The target is the small ribosomal subunit protein bS6 from Thermoactinomycetaceae. The site spans a β-sheet face, its adjoining loops and part of a helix, and mixes hydrophobic and charged side chains.

Target sequence: MSKYEIMFIVRPNVEEEKLTDARNKIQDVINQRGGQITETNDMGRRRFAYVINHDQQKYHEGLYTVYQFETTDASTLTELDRVINIDDRIIRHLTINLDEK

Starting antibody Fv: VH: EVQLLESGGGLVQPGGSLRLSCAASGFDFSIYDMSWVRQAPGKGLEWVSSISHDGGETYYADSVKGRFTISRDNSKNTLYLQMNSLRAEDTAVYYCARDNLVLSGFGAYFGVWGQGTTVTVSS VL: QAVLTQPASLSASPGASASLTCTLRSGLSVDFVMIYWYQQKPGSPPQYLLRYLTDSYKQQGSGVPSRFSGSKDASANAGILLISGLQSEDEADYYCMIALDESNVFGGGTKLTVL

Backbone model:
């Protein structure tokens, strides 16, 4: 059982409904594979230190969400990658293993 | 036991080439981004290059762009750095570092480091 | 104009606190970057200590003592590594790092001496 964190950034001009839908998709991937979200952090709108280029668009800010979660099923991580890469609302993400030294 | 073991360092003349290897064990190599970080004698740390878990994205410091090529072979749990057109300024200890998990493209988290391999570029 | 500037050295007494600074160059704001911190002892590879974006988004490395903490000083445009209750084993080089879009940048490092 390992603890992970995923931070993902949604483009700034999405409606609240679409932001919630993106968040729910991420949660569903974790939950459906026997994982458990242990902390959530809605960091809101934040500026970047540099311009992010995504799908030929330039972004100077985004909507940050952070989940901490636990899972024993590595397919969770690869499915997160798949789901995020096809979602045009998510412009960046970062996943780290909190337990491994 | 999580381990990263670098090899392939040595003495080489300016303009020469070397290929560094980093053997990974004790974890699922195929889901981690990987990086090379170097340290010149008596100097600080310098990030050199990073590669995504599937090899699809690569990044280079300006100082090595066009001369160094990062690659990986997930079937062998091995990270590589091909260094061409070597210069005296490339003299350093080269560390292999385990980066973020899958889906990295933002931020760097070097949680596991190898012992380093020494490259000396001298005539 | 280095991207990150750290003092070359710092000395402090056992049991005291040390405040290590990592100053961003003009044109970058510390408020918008994650600051990563690494410790390196002589003859050893670096080790990850912690990262800090805000008080609500920060993370301590596994096994890193709670006496290590991160913060920021916005008026100085700097990240800060605070080490309280200094022990002789804390004598080491300390590097800050930030990630930019296609690159990672380390500071020059601070040699901490515990006397």
């Amino acid at each position: 059982m390992s603890k992970y964190e995923i931070m993902f950034i949604v483009r700034p001009n999405v409606e609240e409904e679409k932001l919630t839908d993106a968040r729910n998709k991420i949660q569903d991937v974790i939950n459906q594979r026997g994982g458990q979200i242990t902390e959530t952090n809605d960091m809101g709108r934040r500026r970047f230190a540099y311009v992010i280029n995504h799908d030929q668009q330039k972004y100077h800010e985004g909507l940050y969400t952070v989940y901490q979660f636990e899972t024993t099923d590595a397919s969770t991580l690869t499915e997160l990658d798949r789901v995020i890469n096809i979602d045009d609302r998510i412009i960046r993400h970062l996943t780290i293993n909190l337990d491994e030294k | 036991e999580v381990q990263l073991l670098e090899s392939g360092g040595g003495l080489v003349q300016p303009g020469g080439s070397l290929r560094l290897s980093c053997a990974a064990s004790g974890f699922d190599f195929s889901i981690y981004d990987m990086s090379w970080v170097r340290q010149a004698p008596g100097k600080g740390l310098e990030w050199v290059s990073s590669i995504s878990h599937d090899g699809g994205e690569t990044y280079y410091a300006d100082s090595v762009k066009g001369r160094f090529t990062i690659s990986r072979d997930n079937s062998k749990n091995t990270l590589y750095l091909q260094m061409n057109s070597l210069r005296a300024e490339d003299t350093a200890v080269y560390y292999c570092a385990r980066d973020n998990l899958v889906l990295s493209g933002f931020g760097a988290y070097f949680g596991v480091w190898g012992q380093g391999t020494t490259v000396t570029v001298s005539s | 104009q280095a991207v990150l500037t750290q003092p070359a050295s710092l000395s402090a007494s056992p049991g005291a606190s040390a405040s290590l600074t990592c100053t961003l160059r003009s044109g970058l704001s510390v408020d918008f970057v994650m600051i990563y911190w690494y410790q390196q002892k002589p003859g050893s590879p670096p080790q990850y200590l912690l990262r800090y974006l805000t008080d609500s988004y920060k993370q301590q490395g596994s096994g890193v003592p709670s006496r290590f903490s991160g913060s920021k000083d916005a008026s100085a445009n700097a990240g800060i590594l605070l080490i309280s209750g200094l022990q002789s084993e804390d004598e080491a080089d300390y590097y800050c790092m930030i990630a930019l879009d296609e690159s990672n940048v380390f500071g020059g490092g601070t040699k901490l001496t515990v006397l």

All structures and outcomes described here are computed predictions, and none has been measured. Numbering runs sequentially along each chain. Binder residues are marked heavy or light, and all others belong to the target. Each design is made from and compared with the reference, the best design so far, which is initially the starting Fv.

Heavy L103P replaces a CDR-H3 leucine whose backbone hydrogen-bonds to H93. The modelled interface deteriorates. Proline makes no lasting target contact, possibly because it lacks an amide hydrogen and restricts the shape of the loop.

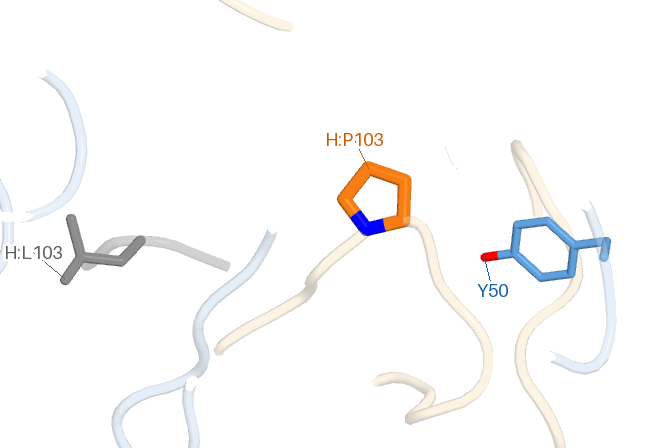
Heavy L103P with target Y50, the old binder overlaid on the new pose; in close-ups the old side chain is gray, the new one orange and target residues blue. Here and below, any dashes link polar atoms that lie close in one sampled model; the discussion ignores those that don't recur across predictions.

Heavy L103F puts an aromatic ring at the same H93-bonded position. The prediction is essentially unchanged, and leucine stays. Phenylalanine rests against L77, T78 and D81 on the helix. Nearby, heavy N100 gains hydrogen bonds to N97 while heavy L101 loses its backbone bond to T95, so the changes may offset one another.

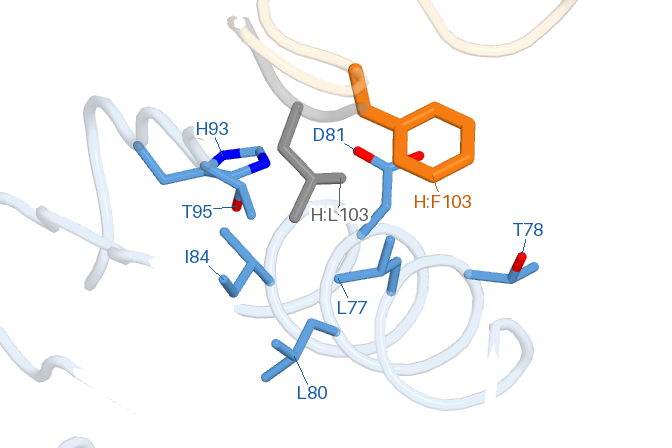
Heavy L103F with target L77, T78, D81 and H93.

Heavy N100L removes the polar amide of a CDR-H3 residue lying against L94. A large predicted loss follows, and the binder can no longer be placed reliably. The amide may support the loop or its approach to the target backbone through hydrogen bonds that a leucine side chain cannot make.

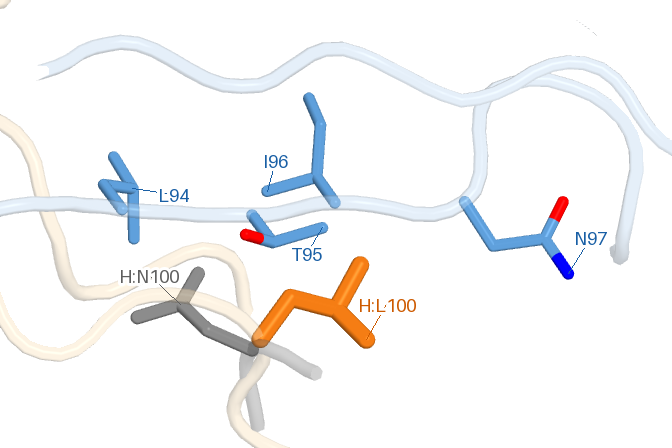
Heavy N100L overlaid on the reference pose, with target L94, T95, I96 and N97.

Light Y57N shortens a CDR-L2 tyrosine that hydrogen-bonds to E5 and lies across E5, M7, M43 and V66. The modelled interface deteriorates sharply, leaving the binding geometry uncertain. Asparagine can form hydrogen bonds but is probably too small to cover this mostly hydrophobic patch of sheet.

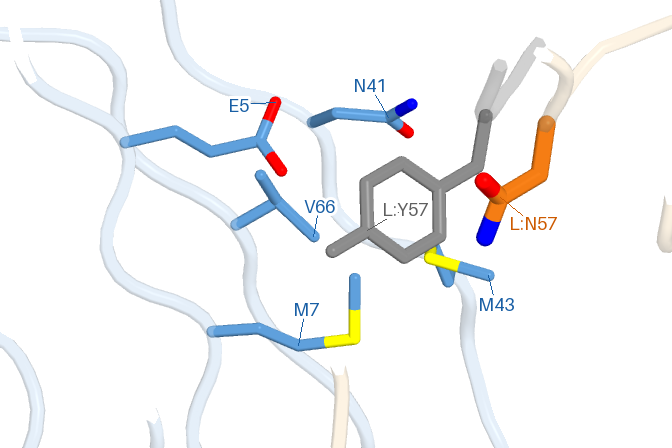
Light Y57N with target E5, M7, M43 and V66.

Heavy G105A adds a methyl group where CDR-H3 grazes R92 and H93. The result is a predicted loss. With no dependable pose, contacts cannot explain it, although the loop may need a backbone conformation that favors glycine.

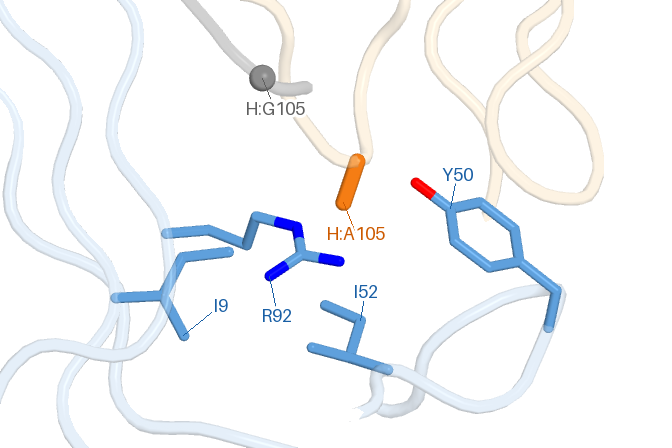
Heavy G105A overlaid on the reference pose, with target I9, Y50, I52 and R92.

One design combines heavy R98W and heavy V102Y in CDR-H3 with light Y36D in CDR-L1. The original residues respectively form a salt bridge with E100, rest against D81 and brush L94. Together the mutations bring a large predicted loss, with no well-defined complex. Added bulk, the removed salt bridge or a carboxylate near hydrophobic L94 could each contribute, but their effects cannot be separated.

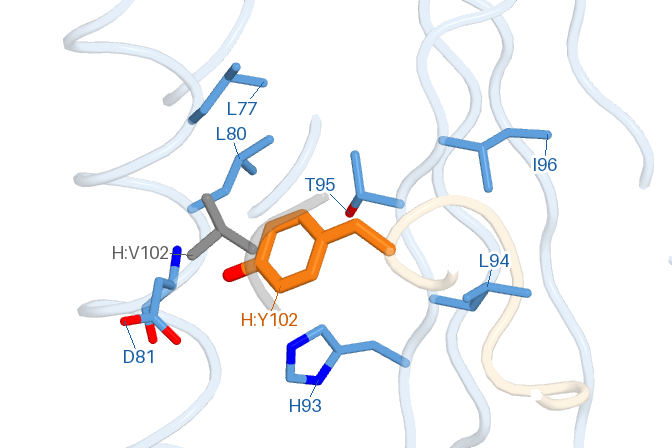
Heavy V102Y overlaid on the reference pose, with target L77, D81, L94 and T95.

Light D101Y replaces a CDR-L3 aspartate that contacts Y50 and forms a salt bridge with R92. The modelled interface holds about level, and the reference stands. Tyrosine keeps the Y50 contact without the salt bridge, suggesting that aromatic packing roughly compensates for the charge pair.

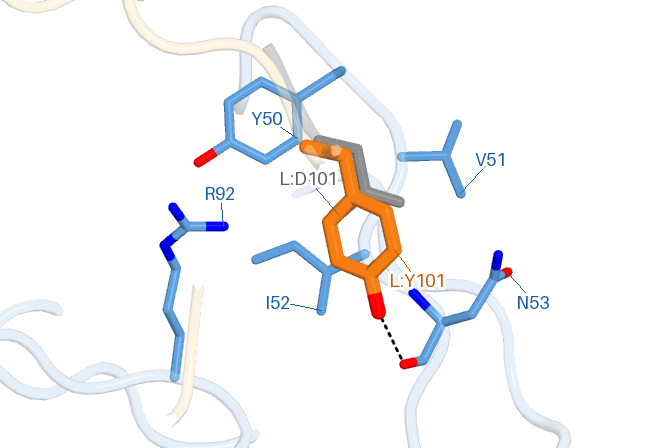
Light D101Y with target Y50, V51 and R92.

Heavy G111E introduces an acid at a CDR-H3 position with no persistent target contact. The predicted loss is large, and the binder's placement becomes unreliable. No lost contact at this position accounts for it; glutamate may strain the base of the loop or be repelled by nearby E100.

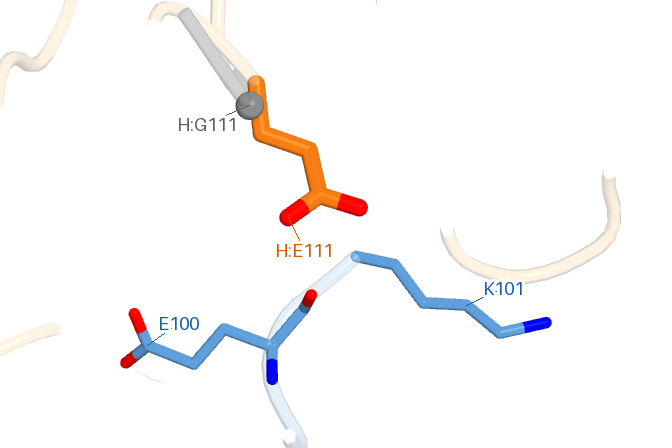
Heavy G111E with target E100 and K101.

Heavy Y109R exchanges the CDR-H3 ring that sits on I96 for a flexible, charged side chain. The modelled interface deteriorates severely. No trustworthy pose emerges, plausibly because arginine covers the hydrophobic isoleucine less well than tyrosine does.

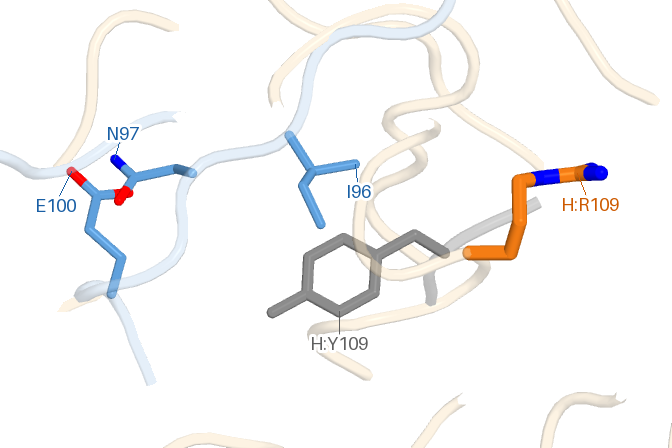
Heavy Y109R overlaid on the reference pose, with target I96, N97 and E100.

Heavy G107Q adds a side chain to a CDR-H3 glycine in marginal contact with L94. This yields a predicted gain and becomes the reference. Glutamine itself has no stable target contact, but heavy N100 leaves L94 and hydrogen-bonds to the N97 backbone through both its backbone and its side chain. Heavy L101 trades Y4 for L94, and the salt bridge from heavy R98 to E100 is lost. The benefit therefore seems indirect, arising from a change in how the loop sits.

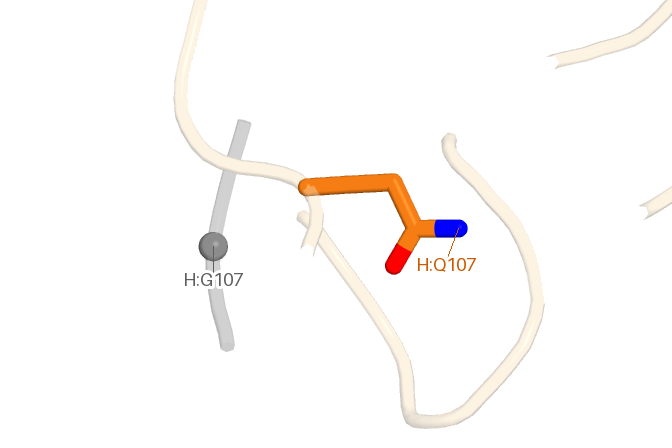
Heavy G107Q, with no target residue near enough to be drawn.

Light Y57K puts lysine in place of the tyrosine that bonds to E5 and covers M7, M43 and V66. The outcome is a large predicted loss, without a reliable binding geometry. Lysine could in principle pair with E5, so this result and the asparagine design both point to a need for the aromatic ring.

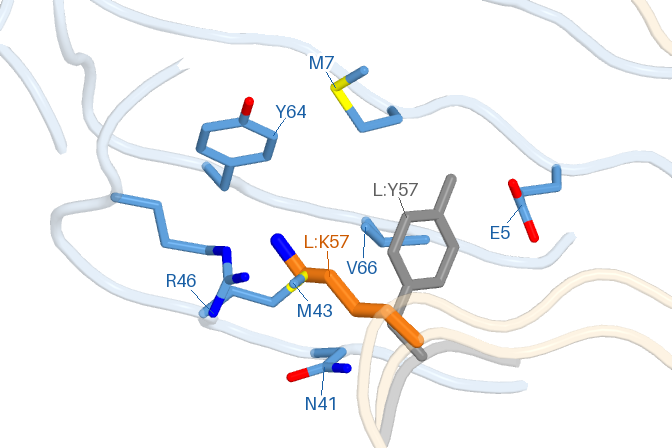
Light Y57K overlaid on the reference pose, with target E5, M7, M43 and V66.

Heavy V102L, light F32M and light A99M are introduced together. In the reference, heavy V102 shares a backbone hydrogen bond with T95, light F32 in CDR-L1 lies along R47, F48 and A49, and light A99 in CDR-L3 skims Y50. The modelled interface deteriorates markedly. Heavy L102 contacts L77 and D81 instead of bonding to T95, light M32 keeps the existing loop contacts, and light M99 only grazes Y50 and R92. Heavy N100 also loses its bonds to N97. Disrupted backbone pairing is a plausible cause, although no single mutation can be blamed.

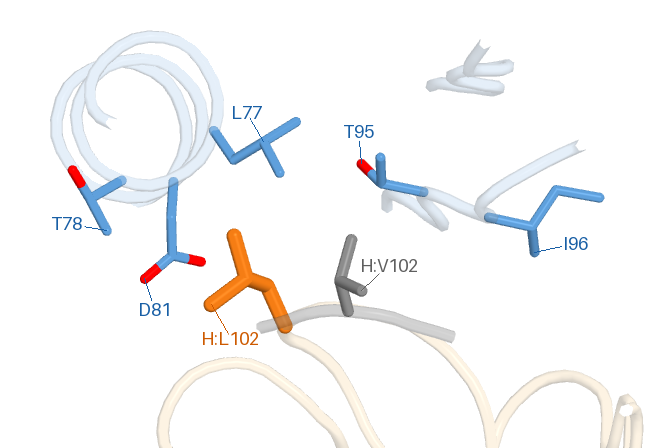
Heavy V102L with target L77, D81 and T95.

Light F32D replaces the ring lying along R47, F48 and A49 with a short acid. The modelled interface improves, and the mutation joins heavy G107Q in the reference. Aspartate forms a salt bridge with R47 and retains the A49 contact, while light V33 loses its own contact with A49. Charge complementarity appears to suit this arginine-bearing loop better than aromatic packing.

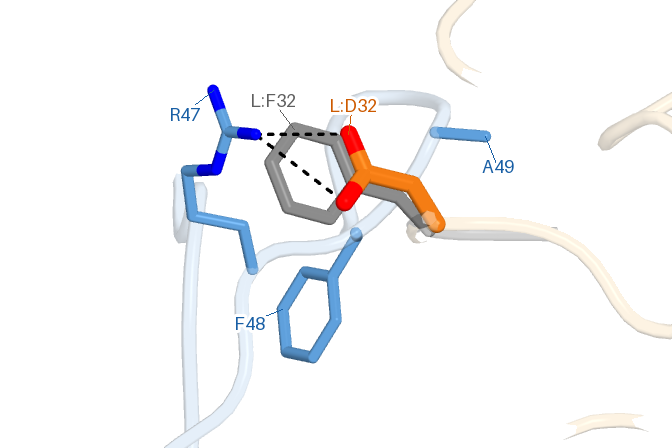
Light F32D with target R47, F48 and A49.

Heavy F106E places an acid where a CDR-H3 phenylalanine now contacts Y50 and L94. A predicted loss results. Glutamate hydrogen-bonds to Y50 but gives up the packing, while heavy N100 loses its bonds to N97 and heavy L101 leaves L94. New polar contacts from heavy Y32 and heavy R98 to E100 apparently do not compensate, suggesting that the ring helps seat the loop.

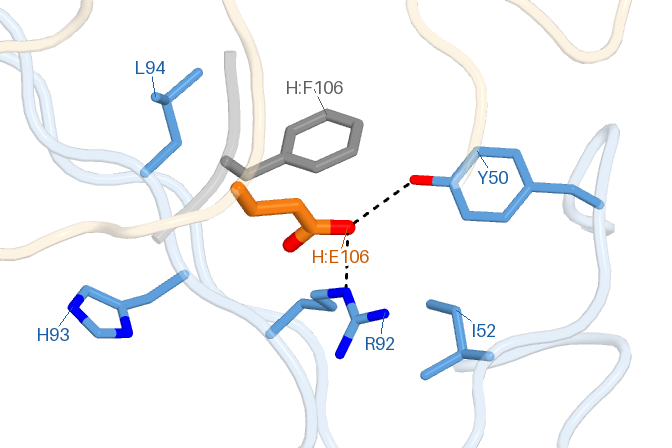
Heavy F106E with target Y50, R92 and L94.

Another design combines heavy D33Y in CDR-H1, heavy S52N in CDR-H2 and heavy A108G in CDR-H3. Of the original residues, only the alanine consistently touches the target, at I96. The combination gives a predicted gain, and all three mutations are kept. Heavy Y33 and heavy N52 make no lasting target contact, and heavy G108 only brushes I96. Heavy S104 gains a hydrogen bond to D81 while losing contacts with L94 and the T95 backbone, and light Y48 leaves E100. The loop may settle differently, but the contacts neither clearly explain the gain nor assign it to one mutation.

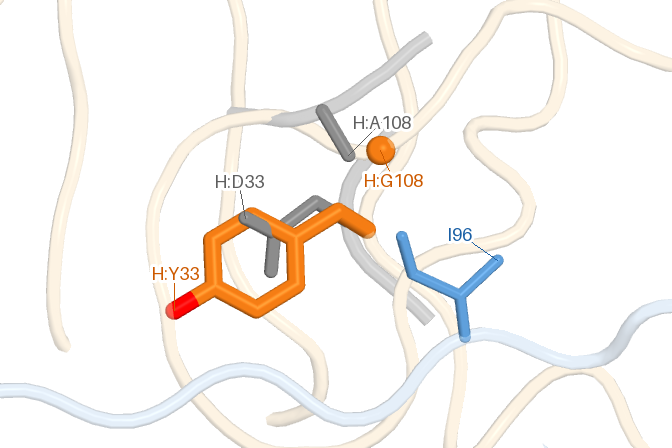
Heavy A108G and heavy D33Y with target I96.

The best design carries heavy D33Y, heavy S52N, heavy G107Q, heavy A108G and light F32D. It shows a large predicted gain over the starting Fv, and its interface is modelled with confidence.

Final sequence: VH: EVQLLESGGGLVQPGGSLRLSCAASGFDFSIYYMSWVRQAPGKGLEWVSSINHDGGETYYADSVKGRFTISRDNSKNTLYLQMNSLRAEDTAVYYCARDNLVLSGFQGYFGVWGQGTTVTVSS VL: QAVLTQPASLSASPGASASLTCTLRSGLSVDDVMIYWYQQKPGSPPQYLLRYLTDSYKQQGSGVPSRFSGSKDASANAGILLISGLQSEDEADYYCMIALDESNVFGGGTKLTVL

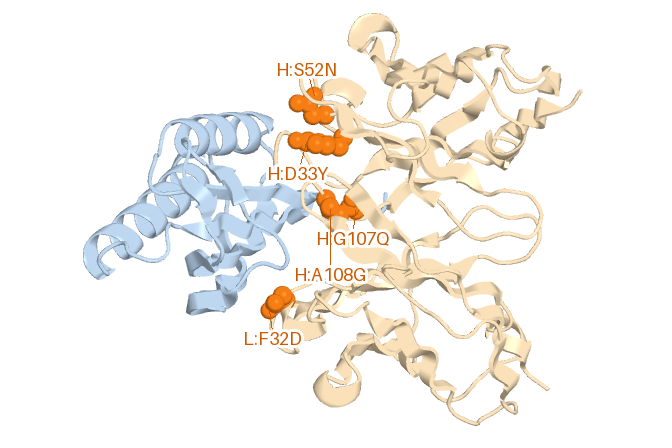
The final complex, with the target pale blue, the binder pale orange and side chains that differ from the start as orange spheres.

The predictions favor a binder whose CDR-H3 pairs with the target strand, through backbone bonds from heavy V102 to T95 and from heavy N100 to N97, where the asparagine side chain adds its own bond. Hydrophobic side chains surround this pairing: heavy L101 on L94, heavy Y109 on I96, and leucine or phenylalanine at heavy 103 against the helix. Heavy S104 supplies a hydroxyl for D81 and H93. Glutamine is preferred to glycine at heavy 107, while heavy Y33, heavy N52 and heavy G108 are supported only as a set.

On the light chain, the predictions favor tyrosine at light 57 over the E5, M43 and V66 patch, with light R51 also pairing with E5. Aspartate is preferred at light 32, although its salt bridge to R47 does not persist in the final model, and light 101 accepts aspartate or tyrosine against Y50. The changes to avoid are proline at heavy 103, leucine at heavy 100, alanine at heavy 105, glutamate at heavy 111, and polar or charged replacements that remove the rings of light Y57, heavy F106 or heavy Y109.